User: How does this 77-residue minibinder sit on its target, a GerMN domain-containing protein from Paenibacillus?

Starting design: PSRKEILRILFPIYDYELREFERFLENSSEERRRRYRGFARRLQELKERMERAIAGEVSREEFRDILIELQDFLLYL

Target: MQQSWLKVTAAAAIAVLLAAGCGQKAPLSGEAPVTPPQNAAAPAPAAEPGPQGNTTTEPAKETPKPEPKTEEKQLTIKAYFSDAQLEKLVEKSVKVTYQADKDKYLAALNSLKKAPDAETITLFKGFTFKKAELKEGLLTVDLSMGEESRLGSGGEELLLQALQKTLFQFEEVGSIDVLLDGKPADSLMGHMELPHPIKRP

Here is the predicted structure of the unmutated complex.
């Protein structure tokens, strides 16, 4: 653990070296200082109390119920998150909702994006799950990641385990093919091989 | 400090992290070692590039490329 400070310090020093050592030149003149813009308007919503009419009649008013219910299905699943140290998976029961049976895989994946309590963290920060379609036992998942999504080697391993455990809980899923922006990739984050497809253990 | 001197300072930091990762893999299942094989090769290749750059001449371009990859590994290893 003591070495974590050394590698972080070294990475920061390297950032400085790369910025300085590449033939940096000082800007000869920065952009001229802009004059401060004058204030535009004061905030403009005048609060205006509406006039009120008196009514002595009070018909029985029926408050409409909220809009008609959509048909939603609910399922309690096992979802997998990390402990605070990114050292092991923590299984949680979560409820997902979805419209049709085919949509449950995407709902399960989306449930991984927000940890259910303060003692766990998501492994899928910045992920977008675009598609999860089952065909003849193969679940094809298309996803994208943001820059905030990148994890170290241990985190990437936990992430792949979480994805597999969450999706393989559905017995009809025989294998999983994970695509990055519609294409197979050798690895999601550069540490572990990503098989095409991932087979059941 | 010269390019070689900078690499000499950074190399032990990198070598320590590489050895810790190698120890992790030695204590891992064969399946896990296989899953990491490509990454482990890249780590060893960077070590060797640093060793050659320390021992011989290093161009500014190669030095920059080493630093970029080294930073990435130190941040995400």
């Amino acid at each position: 653990m003591q070495q974590s400070w050394l590698k972080v310090t070294a990475a920061a020093a390297i950032a400085v070296l790369l910025a300085a050592g590449c033939g940096q030149k000082a800007p000869l003149s920065g952009e001229a200082p802009v004059t401060p813009p004058q204030n535009a308007a004061a905030p403009a919503p005048a609060a205006e109390p509406g006039p009120q009419g008196n009514t002595t009649t009070e018909p029985a008013k029926e408050t409409p119920k909220p809009e008609p219910k959509t048909e939603e299905k609910q399922l309690t699943i096992k979802a997998y998150f990390s402990d605070a140290q990114l050292e092991k998976l923590v299984e949680k029961s979560v409820k997902v909702t979805y419209q049709a049976d085919k949509d449950k895989y995407l709902a399960a994946l989306n449930s991984l994006k927000k940890a259910p309590d303060a003692e766990t963290i998501t492994l899928f920060k910045g992920f977008t799950f675009k598609k999860a379609e089952l065909k003849e036992g193969l679940l094809t998942v298309d996803l994208s990641m943001g820059e905030e999504s990148r994890l170290g080697s241990g985190g990437e391993e936990l992430l792949l385990q979480a994805l597999q455990k969450t999706l393989f809980q559905f017995e009809e899923v025989g294998s999983i093919d994970v695509l990055l922006d519609g294409k197979p990739a050798d690895s999601l984050m550069g540490h572990m091989e990503l098989p095409h497809p991932i087979k059941r253990p | 400090p010269s390019r070689k001197e900078i690499l000499r300072i950074l190399f032990p930091i990198y070598d320590y992290e590489l050895r810790e990762f190698e120890r992790f893999l030695e204590n891992s299942s064969e399946e896990r070692r296989r899953r990491y094989r490509g990454f482990a090769r890249r780590l060893q290749e960077l070590k060797e590039r640093m060793e050659r750059a320390i021992a011989g001449e290093v161009s500014r371009e190669e030095f920059r490329d080493i630093l970029i990859e080294l930073q990435d590994f130190l941040l995400y290893l």

Model: Binder helices 1 and 3 meet a largely nonpolar target helix, around Lys7 to Leu18. Helix 2 and the end of helix 3 reach target Arg150 to Glu157 and the loop around His191. All structures and binding effects here are computed, so experiments could disagree.

User: What happens with arginine 32 to glutamine and leucine 67 to asparagine?

Model: Binder Arg32 forms a salt bridge with target Glu157, while Leu67 nestles against target Ile14, Leu17 and Leu18. The pair is strongly disfavored by the calculation. No reliable placement emerges, plausibly because both charge pairing and nonpolar packing suffer.

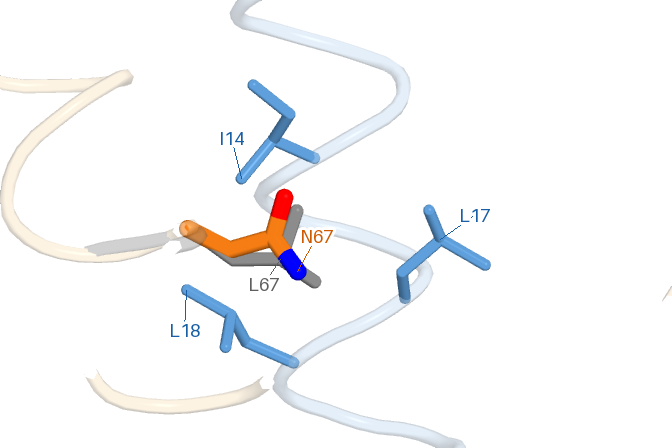
Leucine 67 to asparagine is overlaid on the starting pose, old side chain gray and new orange, with target Ile14, Leu17 and Leu18 blue. These views use one predicted model apiece and draw its polar contacts as dashes; a bond that most other predictions lack is treated as absent in the text.

User: And glutamine 44 to arginine?

Model: Gln44, in helix 2, has no consistent target partner. Yet predicted affinity decreases sharply and the docking becomes uncertain, which the contacts do not explain.

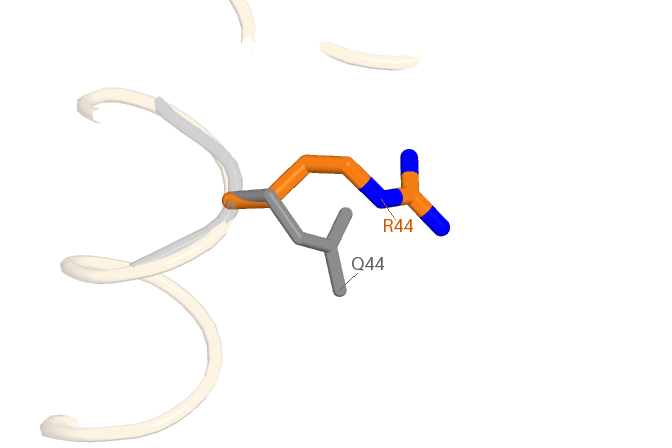
Glutamine 44 to arginine is overlaid on the starting pose, with no target residue nearby.

User: Phenylalanine 39 to tryptophan, with leucine 70 to methionine?

Model: Phe39 touches target His191, and Leu70 target Ile14. This round is predicted to diminish binding greatly, leaving no dependable complex. Tryptophan may be too bulky, though methionine could also be responsible.

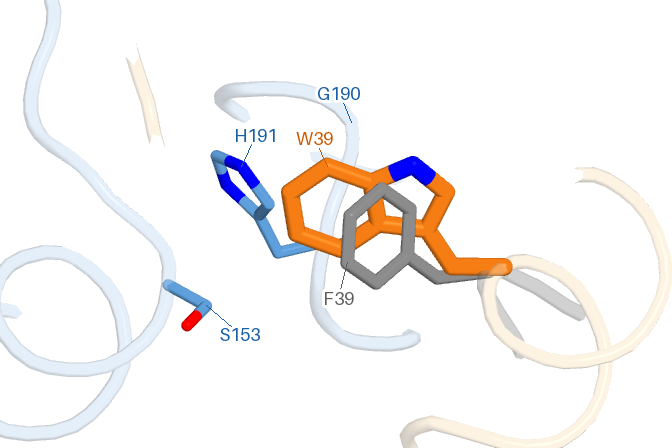
Phenylalanine 39 to tryptophan is superimposed beside target Ser153, Gly190 and His191.

User: What about isoleucine 68 to valine?

Model: Ile68, in helix 3, rests on target Leu18. Predicted affinity decreases steeply, and the binder's position is unresolved. Valine, one carbon smaller, may not reach far enough.

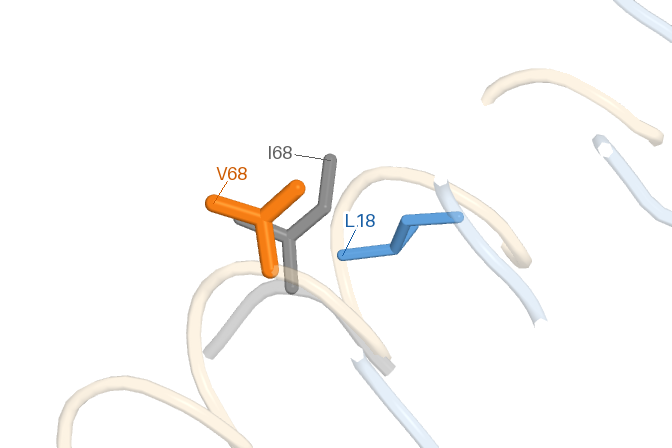
Isoleucine 68 to valine appears beside target Leu18.

User: Arginine 35 to glutamine, tyrosine 36 to glutamate and leucine 77 to alanine?

Model: Arg35 contacts target Met192, Glu193 and Pro195. Tyr36 lies against target His191 and Met192 and hydrogen-bonds to Ser153 and Glu157; Leu77 only grazes the target. The calculation heavily disfavors the trio, with no clear docking. Glutamate might be repelled by target Glu157.

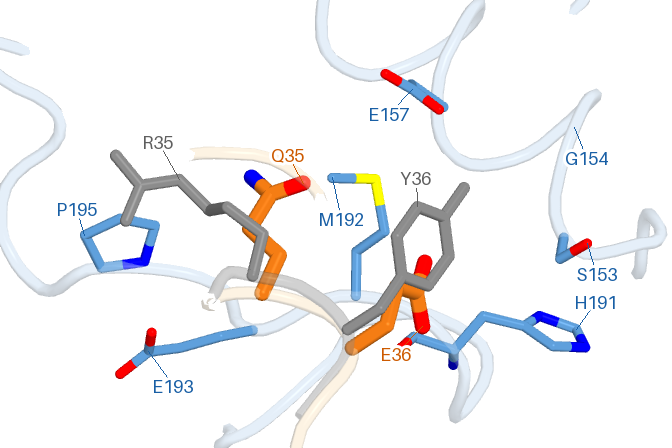
Tyrosine 36 to glutamate and arginine 35 to glutamine are overlaid near target Glu157, His191 and Met192.

User: How does arginine 42 to leucine fare?

Model: Arg42, in helix 2, hydrogen-bonds to the backbone of target Gly190. The substitution is predicted to diminish binding severely. Placement becomes unreliable, perhaps because leucine's side chain cannot donate that bond.

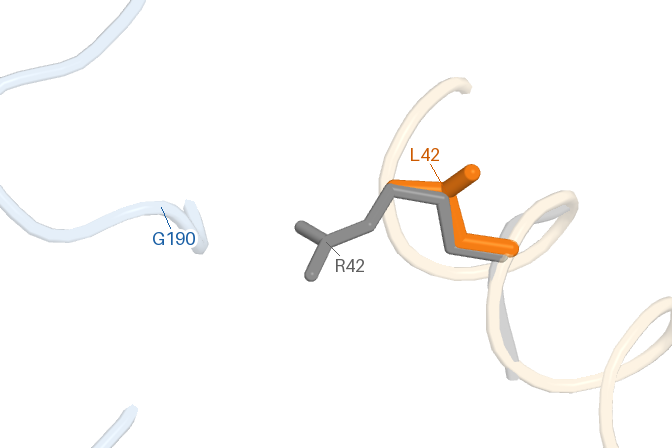
Arginine 42 to leucine is superimposed beside target Gly190.

User: Tyrosine 36 to phenylalanine, with leucine 74 to phenylalanine?

Model: Tyr36 hydrogen-bonds to target Ser153 and Glu157, and Leu74, in helix 3, touches target Lys7. Predicted affinity increases, making this the parent, the design that further substitutions build on.

Phe36 loses those bonds but fits against target Ser153, Glu157, His191 and Met192. Phe74 spans target Lys7, Ala10, Ala11 and Ile14. Binder Arg35 gains a hydrogen bond to target Glu193, while binder Glu17 loses its salt bridge to target Lys7. Nonpolar packing may outweigh the losses, but neither substitution is isolated.

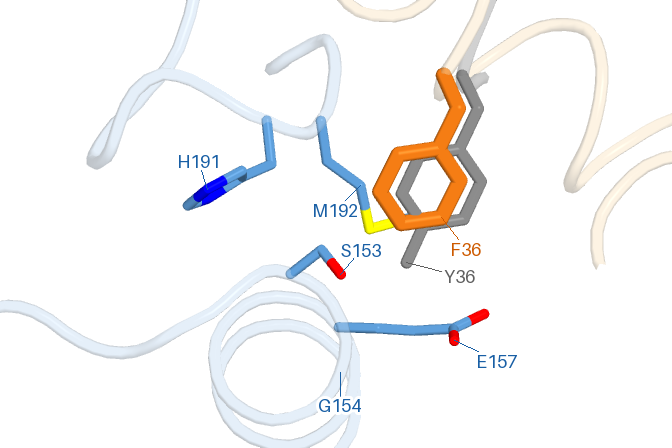
Tyrosine 36 to phenylalanine appears among target Ser153, Glu157, His191 and Met192.

User: Glutamate 17 to aspartate, arginine 42 to lysine and phenylalanine 74 to tyrosine?

Model: Glu17 touches target Lys7, Arg42 bonds to target Gly190, and Phe74 covers the target helix. The set is strongly disfavored by the calculation, without a trustworthy pose. Shorter charged side chains, or a hydroxyl against nonpolar surface, could be why.

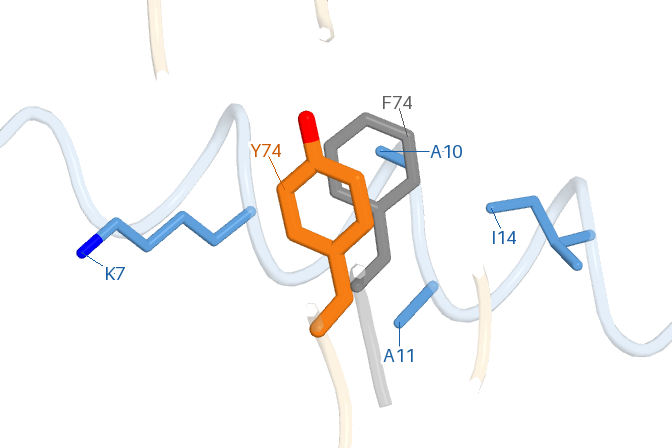
Phenylalanine 74 to tyrosine is shown with target Lys7, Ala10, Ala11 and Ile14.

User: And phenylalanine 24 to arginine?

Model: Phe24, in helix 1, makes no lasting target contact. The substitution is predicted to boost binding and joins the parent. Arg24 has no regular partner either, and binder Phe36 loses contact with target Ser153, so the contacts leave the gain unexplained.

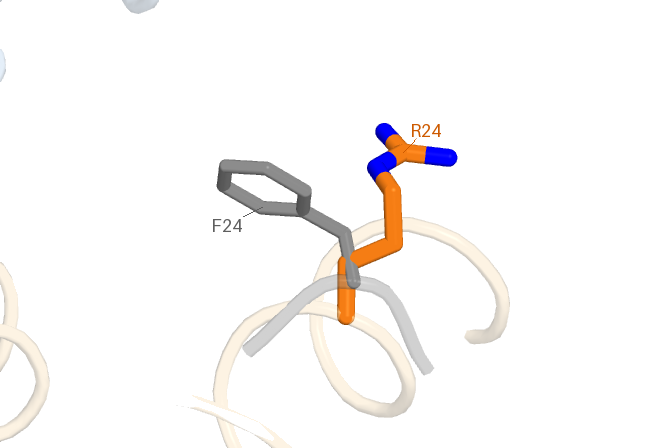
Phenylalanine 24 to arginine is shown with no target residue nearby.

User: Arginine 35 to valine, leucine 70 to isoleucine and glutamine 71 to glycine?

Model: Arg35 holds the target loop around Glu193; Gln71 meets target Ile14, which Leu70 now only brushes. Predicted affinity decreases greatly, and no arrangement is convincing. Valine's short reach or glycine's tendency to loosen helices may contribute.

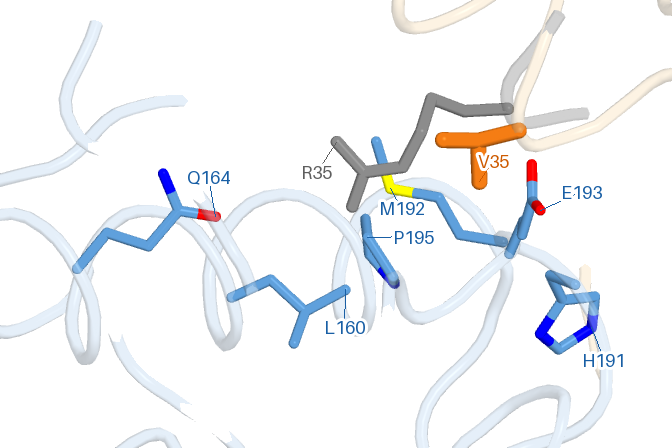
Arginine 35 to valine is overlaid near target Met192, Glu193 and Pro195.

User: What of tyrosine 16 to serine, arginine 35 to tyrosine and leucine 77 to phenylalanine?

Model: Tyr16 touches target Gln3, Arg35 bonds to target Glu193, and Leu77's backbone bonds to target Ser153. The calculation strongly disfavors this round, leaving the docking in doubt. Losing Arg35 is again a suspect, though never an isolated one.

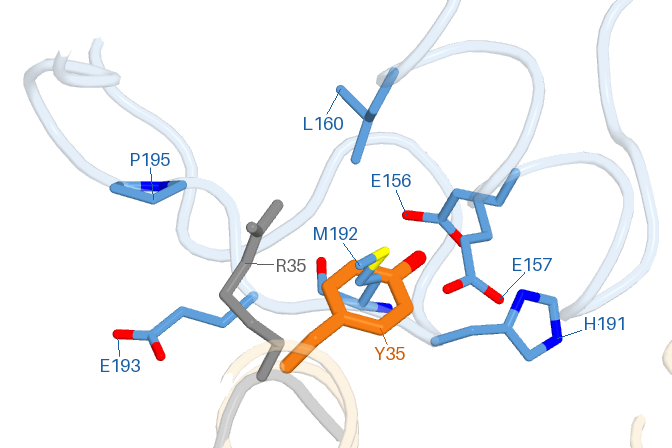
Arginine 35 to tyrosine is superimposed near target Glu157, Met192, Glu193 and Pro195.

User: Tyrosine 76 to threonine?

Model: Tyr76, ending helix 3, leans on target Arg150, and its backbone bonds to target Ser153 and His191. Threonine is predicted to diminish binding sharply, with no settled placement. The ring may help position that backbone.

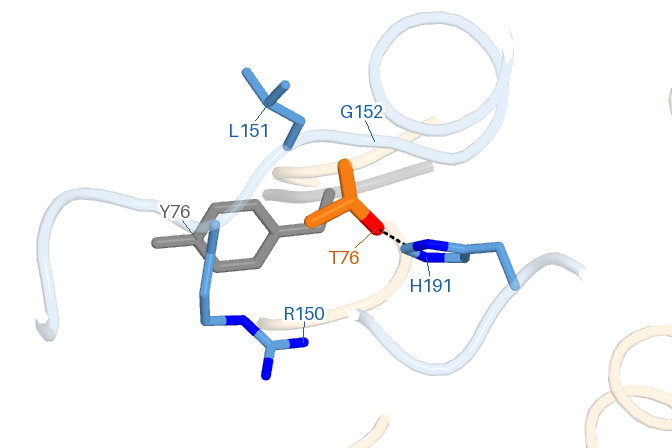
Tyrosine 76 to threonine appears beside target Arg150, Leu151, Gly152 and His191.

User: Arginine 34 to asparagine, phenylalanine 36 to lysine and tyrosine 76 to glutamine?

Model: Arg34 forms a salt bridge with target Glu193, Phe36 meets target Glu157, His191 and Met192, and Tyr76 meets target Arg150. Predicted affinity decreases steeply. The complex is ill-defined, possibly because two rings and a charge pair vanish together.

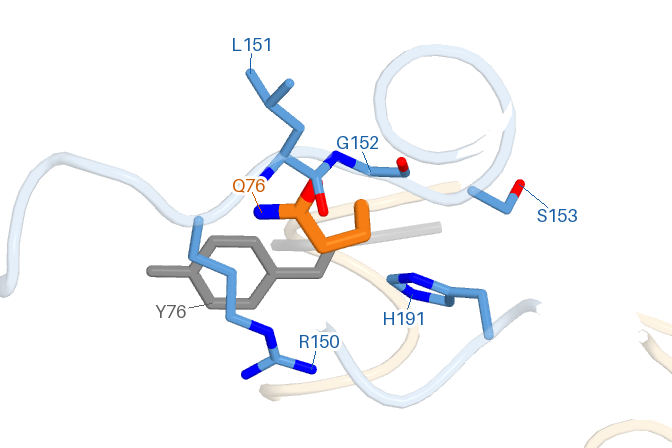
Tyrosine 76 to glutamine is overlaid near target Arg150, Ser153 and His191.

User: Leucine 18 to tyrosine, with phenylalanine 74 to leucine?

Model: Binder Leu18, in helix 1, has no stable target contact, while Phe74 spans target Lys7 to Ile14. Predicted affinity is essentially unchanged, so the parent stays. Tyr18 finds no partner and Leu74 touches only target Ala10. Binder Leu70 regains target Ile14 and binder Gln71 bonds to target Ala11, perhaps compensating.

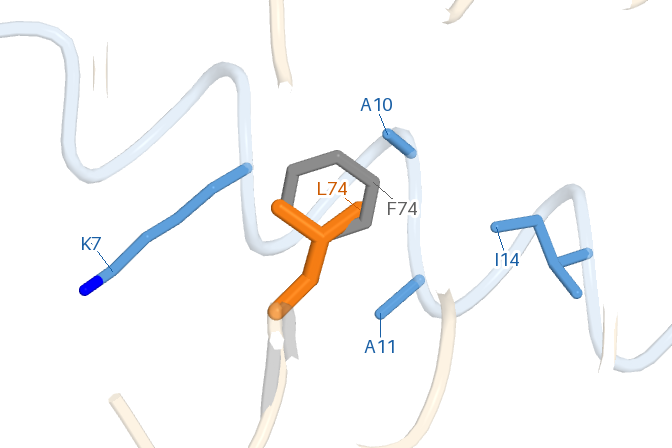
Phenylalanine 74 to leucine is shown with target Lys7, Ala10, Ala11 and Ile14.

User: And leucine 18 to tyrosine, phenylalanine 74 to leucine and leucine 77 to methionine?

Model: Binder Leu18 and Phe74 sit as before, and the terminal Leu77 bonds through its backbone to target Ser153. This combination is favored by the calculation and becomes the parent.

Tyr18 remains unengaged, Leu74 touches target Lys7, and Met77 merely skims target Gly152 and Ser153. The binder's Leu70 and Gln71 contacts return, as does its Glu17 salt bridge to target Lys7. The previous round points to methionine as the difference in this background, perhaps acting indirectly.

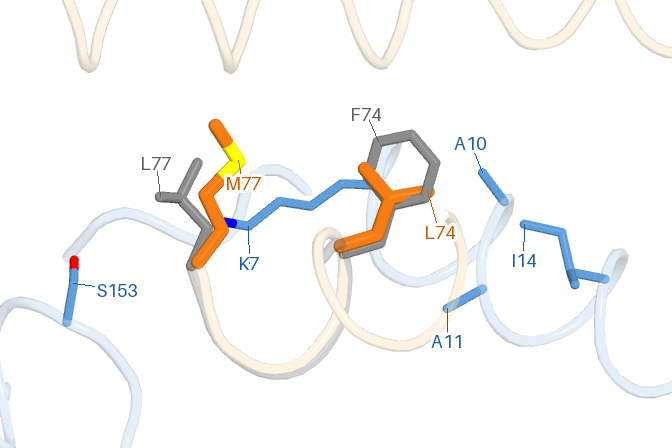
Phenylalanine 74 to leucine and leucine 77 to methionine appear with target Lys7, Ile14 and Ser153.

User: Leucine 67 to isoleucine, with aspartate 72 to phenylalanine?

Model: Leu67 sits against target Ile14, Leu17 and Leu18, and Asp72 pairs with target Arg150. These substitutions are predicted to diminish binding greatly, with no credible docking. The lost salt bridge or altered branching could be responsible.

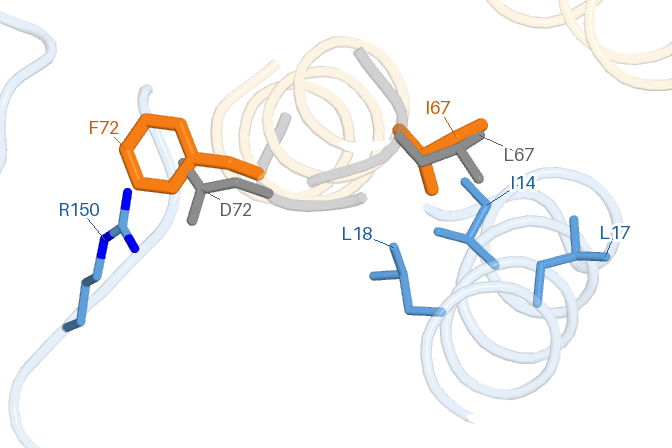
Aspartate 72 to phenylalanine and leucine 67 to isoleucine are overlaid near target Ile14, Leu17, Leu18 and Arg150.

User: Which design comes out best overall?

Model: The one carrying Tyr18, Arg24, Phe36 and Met77, with position 74 back to leucine. The calculation favors it far above the start and models its interface confidently.

Final design: PSRKEILRILFPIYDYEYREFERRLENSSEERRRRFRGFARRLQELKERMERAIAGEVSREEFRDILIELQDFLLYM

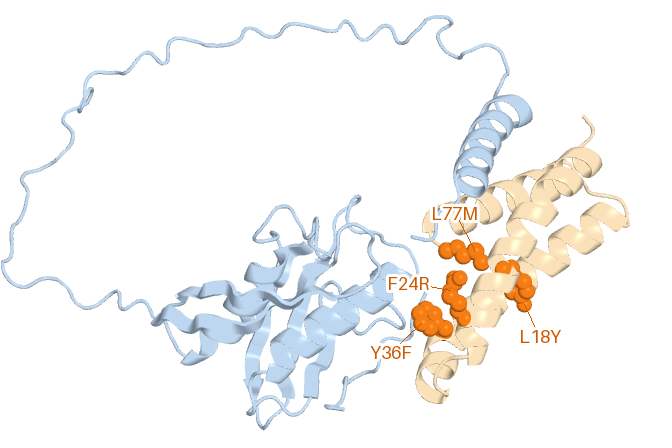
The final complex shows the target pale blue, the binder pale orange and side chains differing from the start as orange spheres.

User: What does this target want from a binder?

Model: The predictions favor nonpolar side chains along the target helix: binder Ile6, Leu10, Ile13, Leu67, Ile68 and Leu70, with leucine or phenylalanine at 74. They favor binder rings at 36, 39 and 76 around target His191 and Arg150. The favored design also keeps Arg35 and Arg42 bonding to the target loop's backbone, and Glu17, Arg32 and Asp72 pairing with target Lys7, Glu157 and Arg150, respectively. Binder Arg24 and Met77 are favored despite little or no contact.

Single substitutions argue against valine at 68, leucine at 42, threonine at 76 and arginine at 44. Replacing Arg35 or putting a charge at 36 also looks unfavorable in the predictions, though that evidence comes only from combinations.